Editing a nanobody against a Nocardia Roadblock/LAMTOR2 domain-containing protein

The target is a Roadblock/LAMTOR2 domain-containing protein from Nocardia, possibly a single domain of it: MVAWRETASDLAQSDLDGLLDEALTVAEQRLTEHGQLVPFGLVVDRKGTTQLITAEAAGATQSLALGTAAIGAMRSRIRAAALVVDVRLPDTGGDGVEVFLEHAEGIALTVLEPYRLEGENLSVSPLEASTAQRRIWR

The starting nanobody, numbered sequentially rather than by an antibody scheme: QVQLQESGGGLVEAGGSLRLSCLGSGLRSSIRWVGWFRQAPGKEREFVASIRMKGGITNYADSVKGRFTISRDNAKNTVYLQMSSLKPEDTAVYYCAGQAALLSTVWGQGTQVTVSS

Co-folded model of the target and the binder:
């Protein structure tokens, strides 16, 4: 599971680490402030600037499809992307922030942050990561 | 290599307080999440408390809510567990664990906390 980290370029590692940190920060803020996570995307342009992409639709599957298409239309102008959705965790019955990450260098990951929200009190558990199929730079 | 080192354990009377420290070193990138776990003899290791290093979001096991406080000093790469109103059932080896990279978890060696009645 750590093999991509040791073989990826320093730029790709920095881009993906930065995207993950920003994605989790925004998701945690939305959960704390609004009690729910509206799906969104983030992209890093070729100059290294991060931008927020709106990806809301009727549910997580449609939101991922919308976000993937919107980000795909930008692929020549960006070098990394994230898609962020709220998911139900089948094994525990709880919830999680799911972050899909892809870099133009050919790296794709899914990262899960399990969470519990009790009123305004958000608690999070350790991240769980796995490799993923590329969606944007095929 | 990321390494974690606990300190601050010891013997304390019931009702007393201790502060545990978890110091991180050897980081290629910042630790994103730090948690404390404990294991009493003959029992499974259990979650105690955690902190998300960016943003400071905390999480506590029900058994310690209101008695334990987790905090961080990002400049020193250190996480603290302030334990108050200690009970004999808090007796355990306390471990810190951290996620420094997306895919890696690192554990400390543990520090003994013994609460006498």

All structures and binding effects here are predicted by computation, not measured in a laboratory.

Trial 1. Following R32N in CDR1 and L102I in CDR3, the complex with the target is predicted to be about equally stable. Binder R32 forms salt bridges with target D17 and D21, whereas the neutral asparagine rests against target L127. I102 keeps leucine's packing on target W4 and L20, adds L16 and L109, and makes backbone hydrogen bonds to R5 and D17. A loss and a gain may cancel, but the pairing hides each edit's effect. The starting design remains the running best.

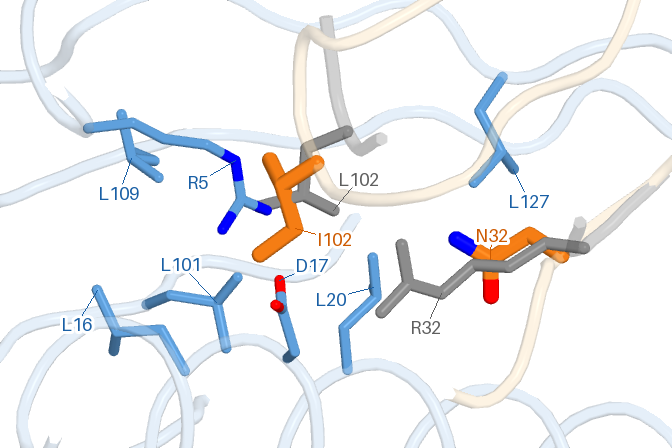
R32N and L102I near target R5, L16, D17, L20 and L127, with old side chains gray, new ones orange and target residues blue. The close-ups each come from a single predicted structure, whose polar contacts are dashed; some don't hold up in repeat predictions, and the text doesn't count them.

Trial 2. If you make T58I in CDR2, predicted binding goes down. Threonine only grazes target L122 and S123, and the isoleucine variant has no reliable pose. Such light contact does little to explain the loss, and the edit is dropped.

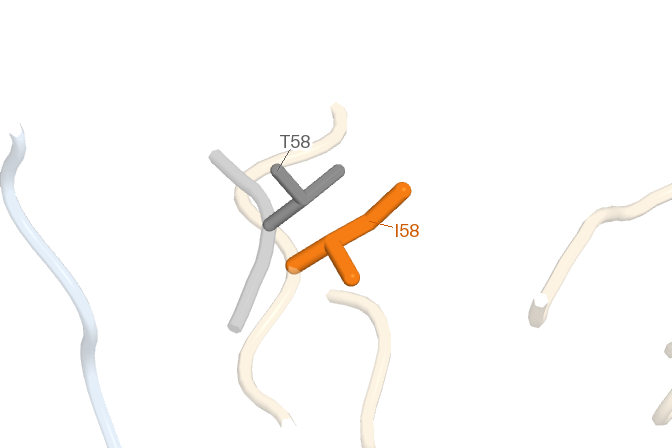
T58I, with no target residue close enough to be drawn.

Trial 3. The binder with L103V in CDR3 is predicted to outbind the running best. Leucine packs against target M1 and A129; valine keeps A129 and exchanges M1 for L127. The shorter hydrophobic side chain may sit more snugly there than when reaching toward the target's N-terminus. L103V is carried forward.

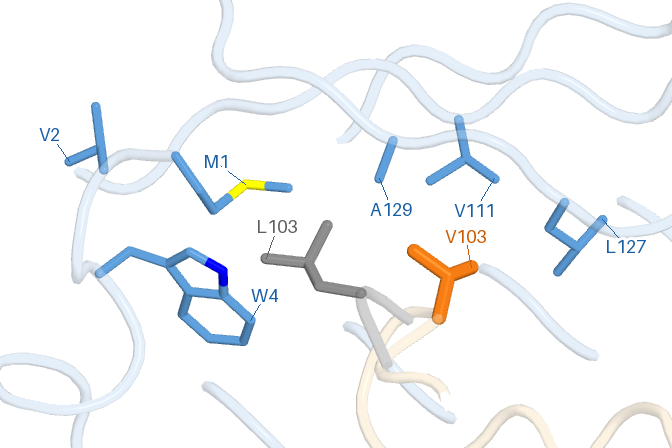
L103V among target M1, V2, W4, V111, L127 and A129.

Trial 4. R52I in CDR2 — predicted call: better. Arginine packs on target L24, E28 and V124 and forms salt bridges with E28 and E113, while isoleucine keeps only V124. Those glutamates are not left unpaired, however: binder R32 leaves target D17 and takes over both salt bridges and the L24 contact. The gain may come from this rearrangement more than from isoleucine itself. R52I joins the running best.

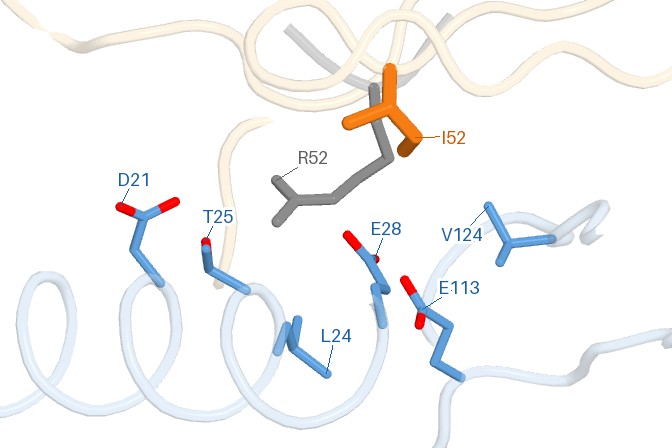
R52I beside target D21, L24, T25, E28, E113 and V124.

Trial 5. With S50N and K54R, both in CDR2, computed affinity is far lower than that of the running best. Binder S50 barely reaches target V124, and K54 forms a salt bridge with target D21. The variant cannot be placed with confidence. Arginine preserves the charge, so the extra bulk of either replacement is a possible cause, but neither is tested alone. Both are discarded.

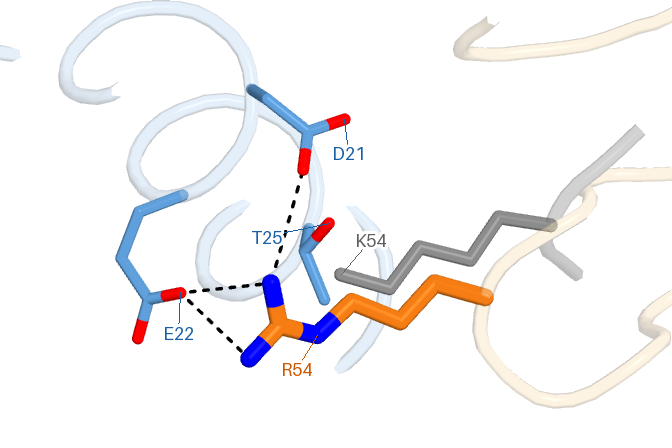
K54R near target D21, E22 and T25.

Trial 6. Following R32D, the modelled complex is far less stable, with no dependable pose. In the running best, binder R32 lies on target L24 and pairs with E28 and E113. Aspartate is too short to copy that reach and brings negative charge toward an acidic patch, which probably explains the loss. R32 stays.

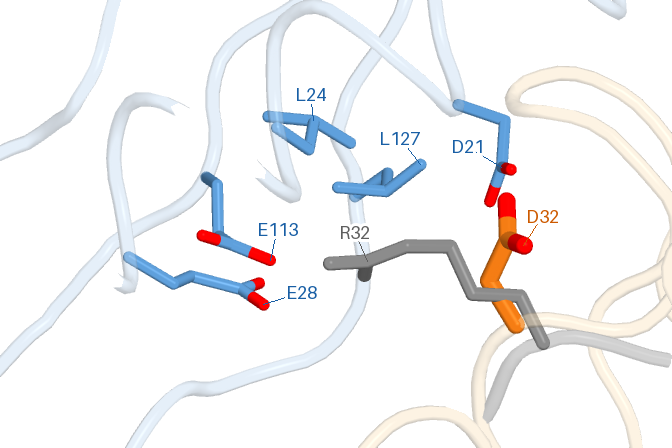
R32D, laid onto the earlier design's pose, near target D21, L24, E28 and E113.

Trial 7. If you make R32K and N59V together, predicted binding falls sharply, and the pose becomes uncertain. Lysine keeps the charge but lacks arginine's broad guanidinium group for bridging target E28 and E113. In CDR2, binder N59 packs on target S123 and hydrogen-bonds to the backbone of V124, a bond that valine's side chain cannot make. Either change could be responsible, and neither is kept.

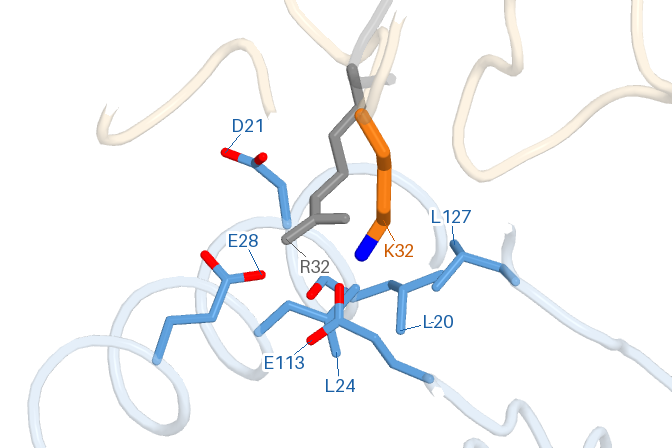
R32K, laid onto the earlier design's pose, near target D21, L24, E28 and E113.

Trial 8. The binder with L102V roughly matches the running best in predicted binding. Leucine packs on target W4, L16, L20 and L109. Valine loses L109 but touches D17 and makes backbone hydrogen bonds to R5 and D17, while binder A101 also meets D17. These additions may offset the smaller hydrophobic surface. L102 is retained.

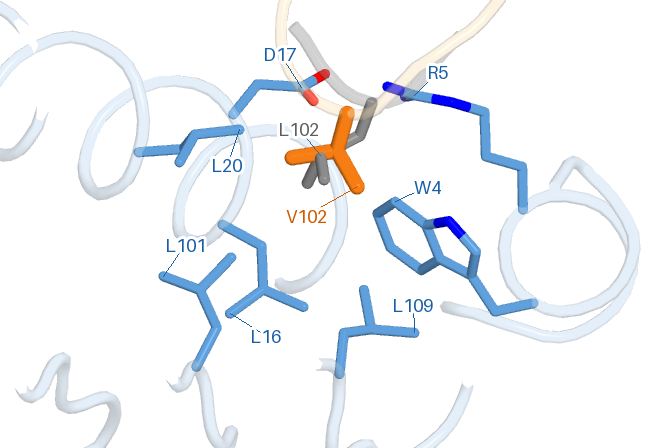
L102V among target W4, R5, L16, D17, L20 and L109.

Trial 9. I57P in CDR2 — predicted call: worse. Isoleucine packs on target E28 and L122, which proline only brushes, and binder N59 loses its hydrogen bond to the target V124 backbone. Elsewhere, binder R28 gains a salt bridge with target D10, and binder A101 and L102 touch D17. These apparently cannot repay the weaker grip on the target's strand, so I57 stays.

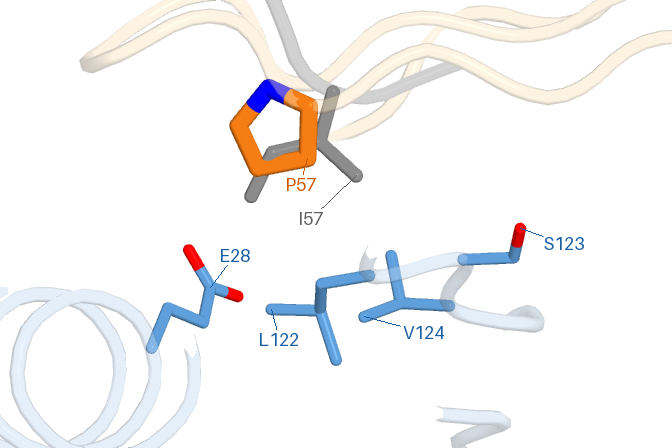
I57P beside target E28, L122, S123 and V124.

Trial 10. With N59Y alone, expected affinity is far lower than that of the running best, and no trustworthy pose emerges. Asparagine's small amide fits against target S123 and bonds to the V124 backbone. Tyrosine's hydroxyl sits at the end of a much larger ring and probably cannot reproduce that geometry. This also makes N59V a plausible contributor in trial 7. The edit is dropped.

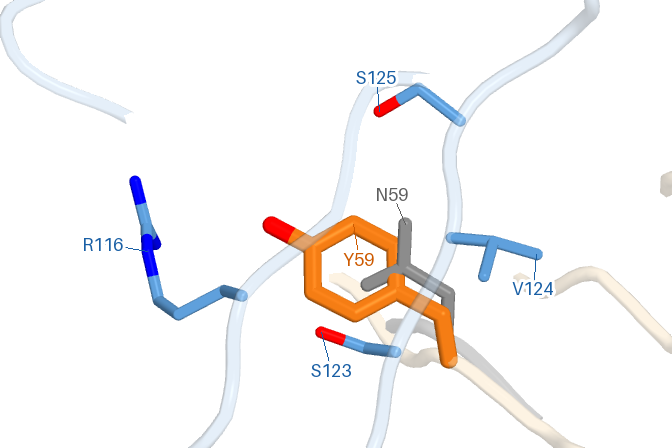
N59Y near target R116, S123, V124 and S125.

Trial 11. Following I57V, the complex is predicted to be less stable. Valine, one carbon smaller, still packs on target L122 but loses E28. Together with the proline result, this suggests that the position needs enough length to span from the target's strand to its helix. I57 is kept.

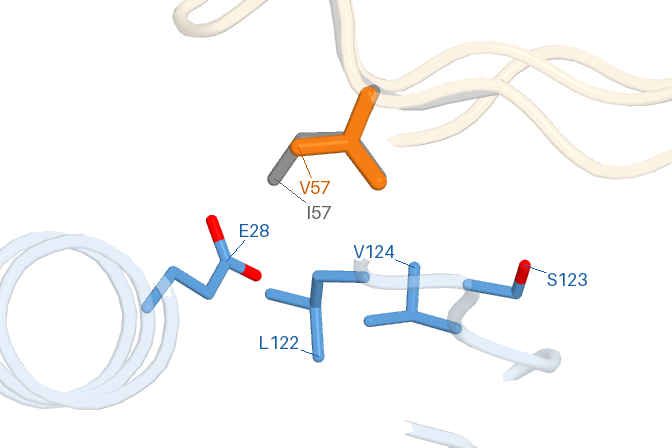
I57V beside target E28, L122, S123 and V124.

Trial 12. If you make R32F and L102Y, computed binding drops steeply, leaving no reliable pose. Phenylalanine cannot replace the salt bridges from binder R32 to target E28 and E113. Tyrosine may be too bulky for leucine's place among target W4, L16, L20 and L109. The two effects cannot be separated, and both edits are set aside.

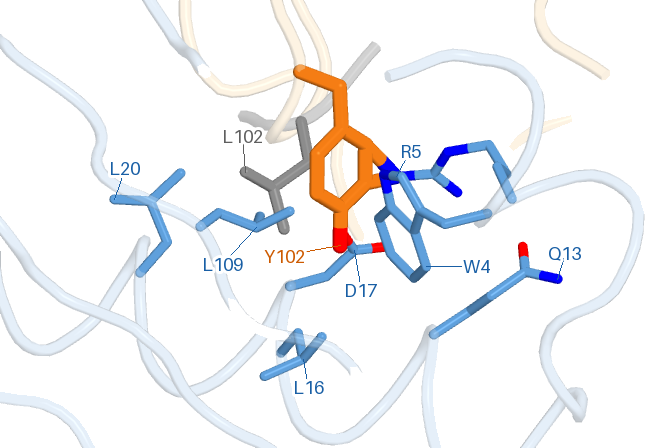
L102Y among target W4, R5, Q13, L16, D17, L20 and L109.

Trial 13. The binder with Q99Y in CDR3 is predicted to underperform the running best by a wide margin. Both side chains pack on target P126 and L127, but only glutamine hydrogen-bonds to the L127 backbone. That bond appears to matter, since neither the preserved packing nor a new contact between binder A101 and target D17 compensates. Q99 stays.

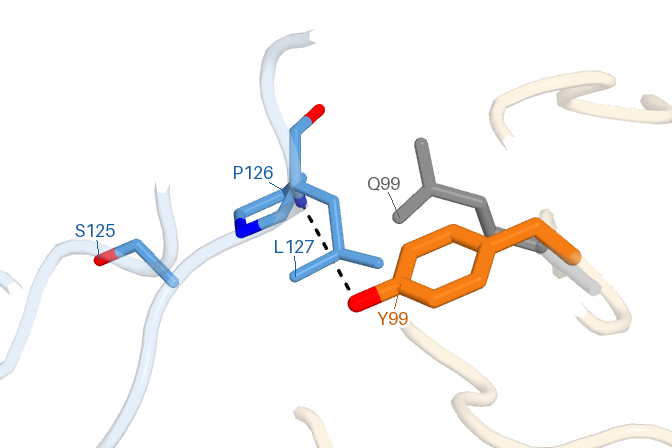
Q99Y against target S125, P126 and L127.

Trial 14. T58S — predicted call: worse. Serine, like threonine, only skims target L122 and S123, and binder K54 gains packing on target T25. The contacts do not explain the decline. Since isoleucine also loses here, threonine's combination of branching and a hydroxyl may support the binder's own structure. T58 remains.

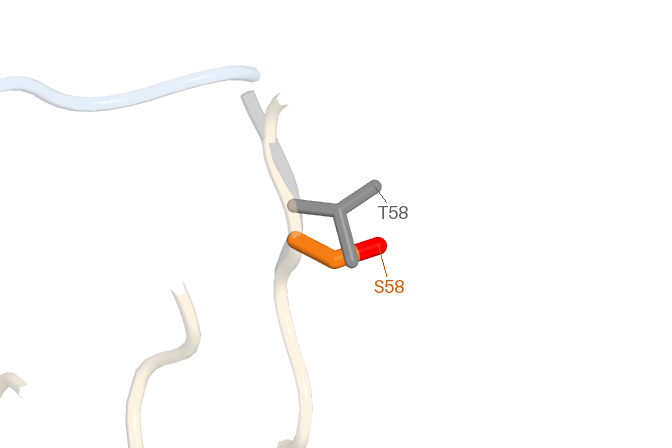
T58S, with no target residue near enough to be shown.

Trial 15. The I52V variant's modelled affinity is about the same as that of the running best. Packing on target V124 fades to a light touch on V124 and E28, while binder I57 picks up target S123 and binder L102 picks up D17. Isoleucine's own packing therefore seems modest or easily replaced. The running best keeps I52.

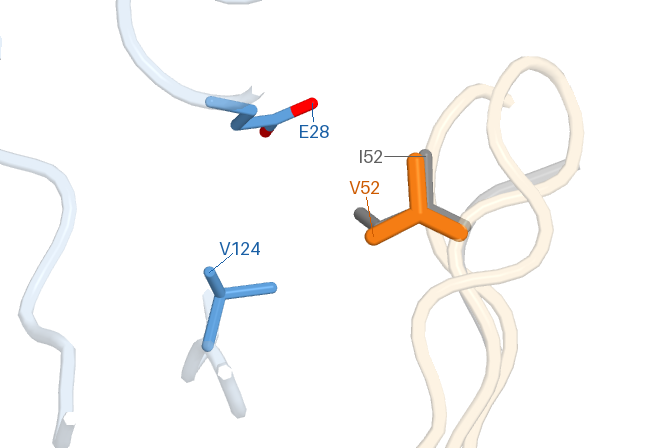
I52V near target E28 and V124.

Trial 16. Following G55S in CDR2, the computed complex is more stable. Glycine has no consistent target contact, and serine just reaches target E28. That is thin evidence for a cause, though serine could steady the loop or offer its hydroxyl to the glutamate. G55S is carried forward.

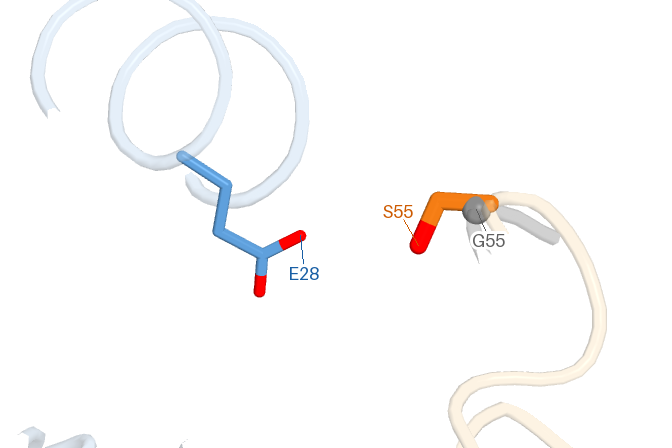
G55S near target E28.

Trial 17. If you make R32Q and I52R, predicted binding goes up. Binder position 32 gives up target L24, E28 and E113, and its glutamine packs on D21. Where isoleucine only packed on target V124, the restored R52 forms salt bridges with D21, E28 and E113, packs on L24, E28 and V124, and hydrogen-bonds to T25. Binder K54 moves its salt bridge from target D21 to E22 while packing on D21, and binder S55 now hydrogen-bonds to E28; binder L102 loses target L20. Read with trial 4, this suggests that the acidic patch is best served by one well-placed arginine from these two positions, although neither edit is isolated here. Both are carried forward.

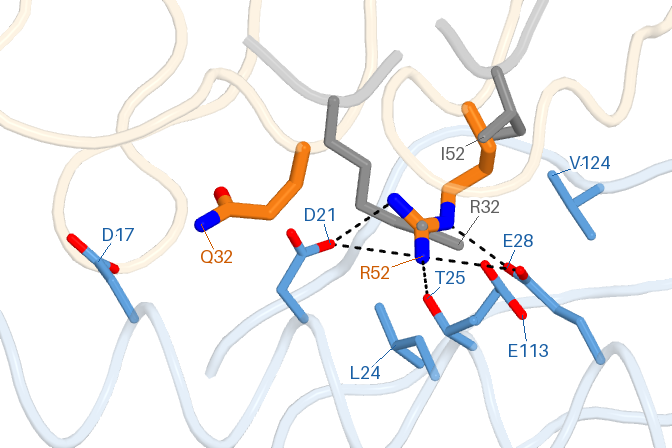
R32Q and I52R near target D17, D21, L24, T25, E28, E113 and V124.

Trial 18. The binder with L102I is predicted to fall far short of the running best. Leucine now packs on target W4, R5, Q13 and L16, with backbone hydrogen bonds to R5 and D17. Isoleucine packs on W4, L16, D17, L20 and L109 but lacks those bonds, and binder V103 loses its backbone bond to target R5 and its packing on V111. Branching near the backbone may disturb this particular loop arrangement. The cost appears to depend on context, since isoleucine in trial 1 and valine in trial 8 make those backbone bonds with no clear overall penalty. L102 stays.

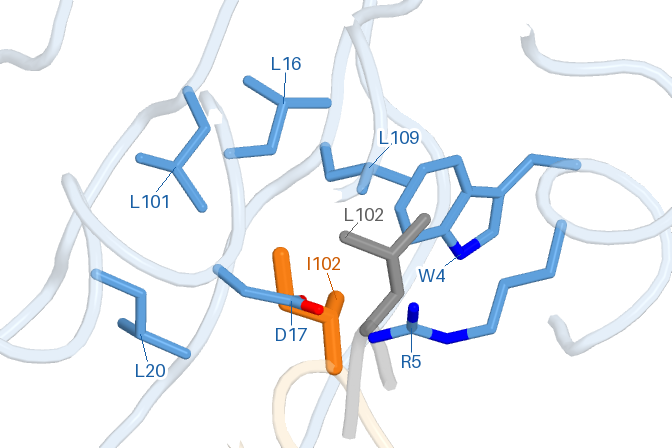
L102I among target W4, R5, L16, D17, L20 and L109.

The overall best is the design from trial 17, which differs from the start by R32Q, G55S and L103V. It has a confidently modelled interface and is predicted to bind far better than the start: QVQLQESGGGLVEAGGSLRLSCLGSGLRSSIQWVGWFRQAPGKEREFVASIRMKSGITNYADSVKGRFTISRDNAKNTVYLQMSSLKPEDTAVYYCAGQAALVSTVWGQGTQVTVSS

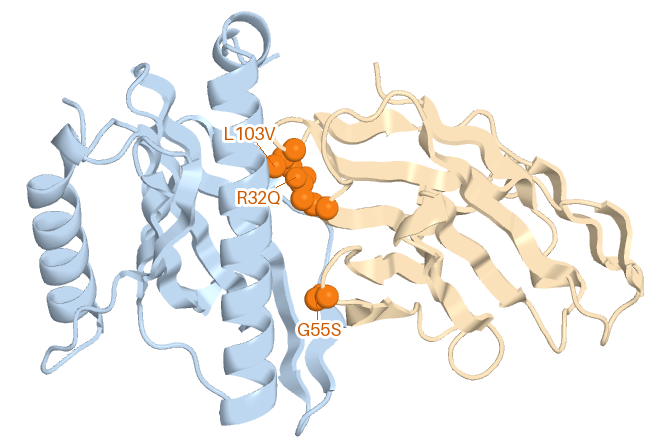
The whole final complex, with the target pale blue, the binder pale orange and side chains that differ from the start as orange spheres.

The predictions favor a binder that meets this target's acidic patch at D21, E28 and E113 with an arginine, best supplied by binder R52 alongside a neutral Q32. Around it, binder K54 pairs with target E22 and a small polar S55 bonds to E28, while binder R28 and S29 engage target D10 and D17. Along the target's L122 to L127 stretch, they favor a full-length isoleucine at binder 57 and amides at binder 59 and 99 that hydrogen-bond to the backbone, with binder W33 on target P126. CDR3 does best with aliphatic side chains: L102 against target W4 and L16, and a compact V103 against V111, L127 and A129, both keeping their backbone bonds to target R5.

The predictions disfavor leaving the acidic patch without an arginine or facing it with aspartate, putting tyrosine at binder 59 or 99, shortening I57, and replacing T58 with serine or isoleucine. Even a conservative swap at binder 102 needs rechecking once the rest of the interface has changed.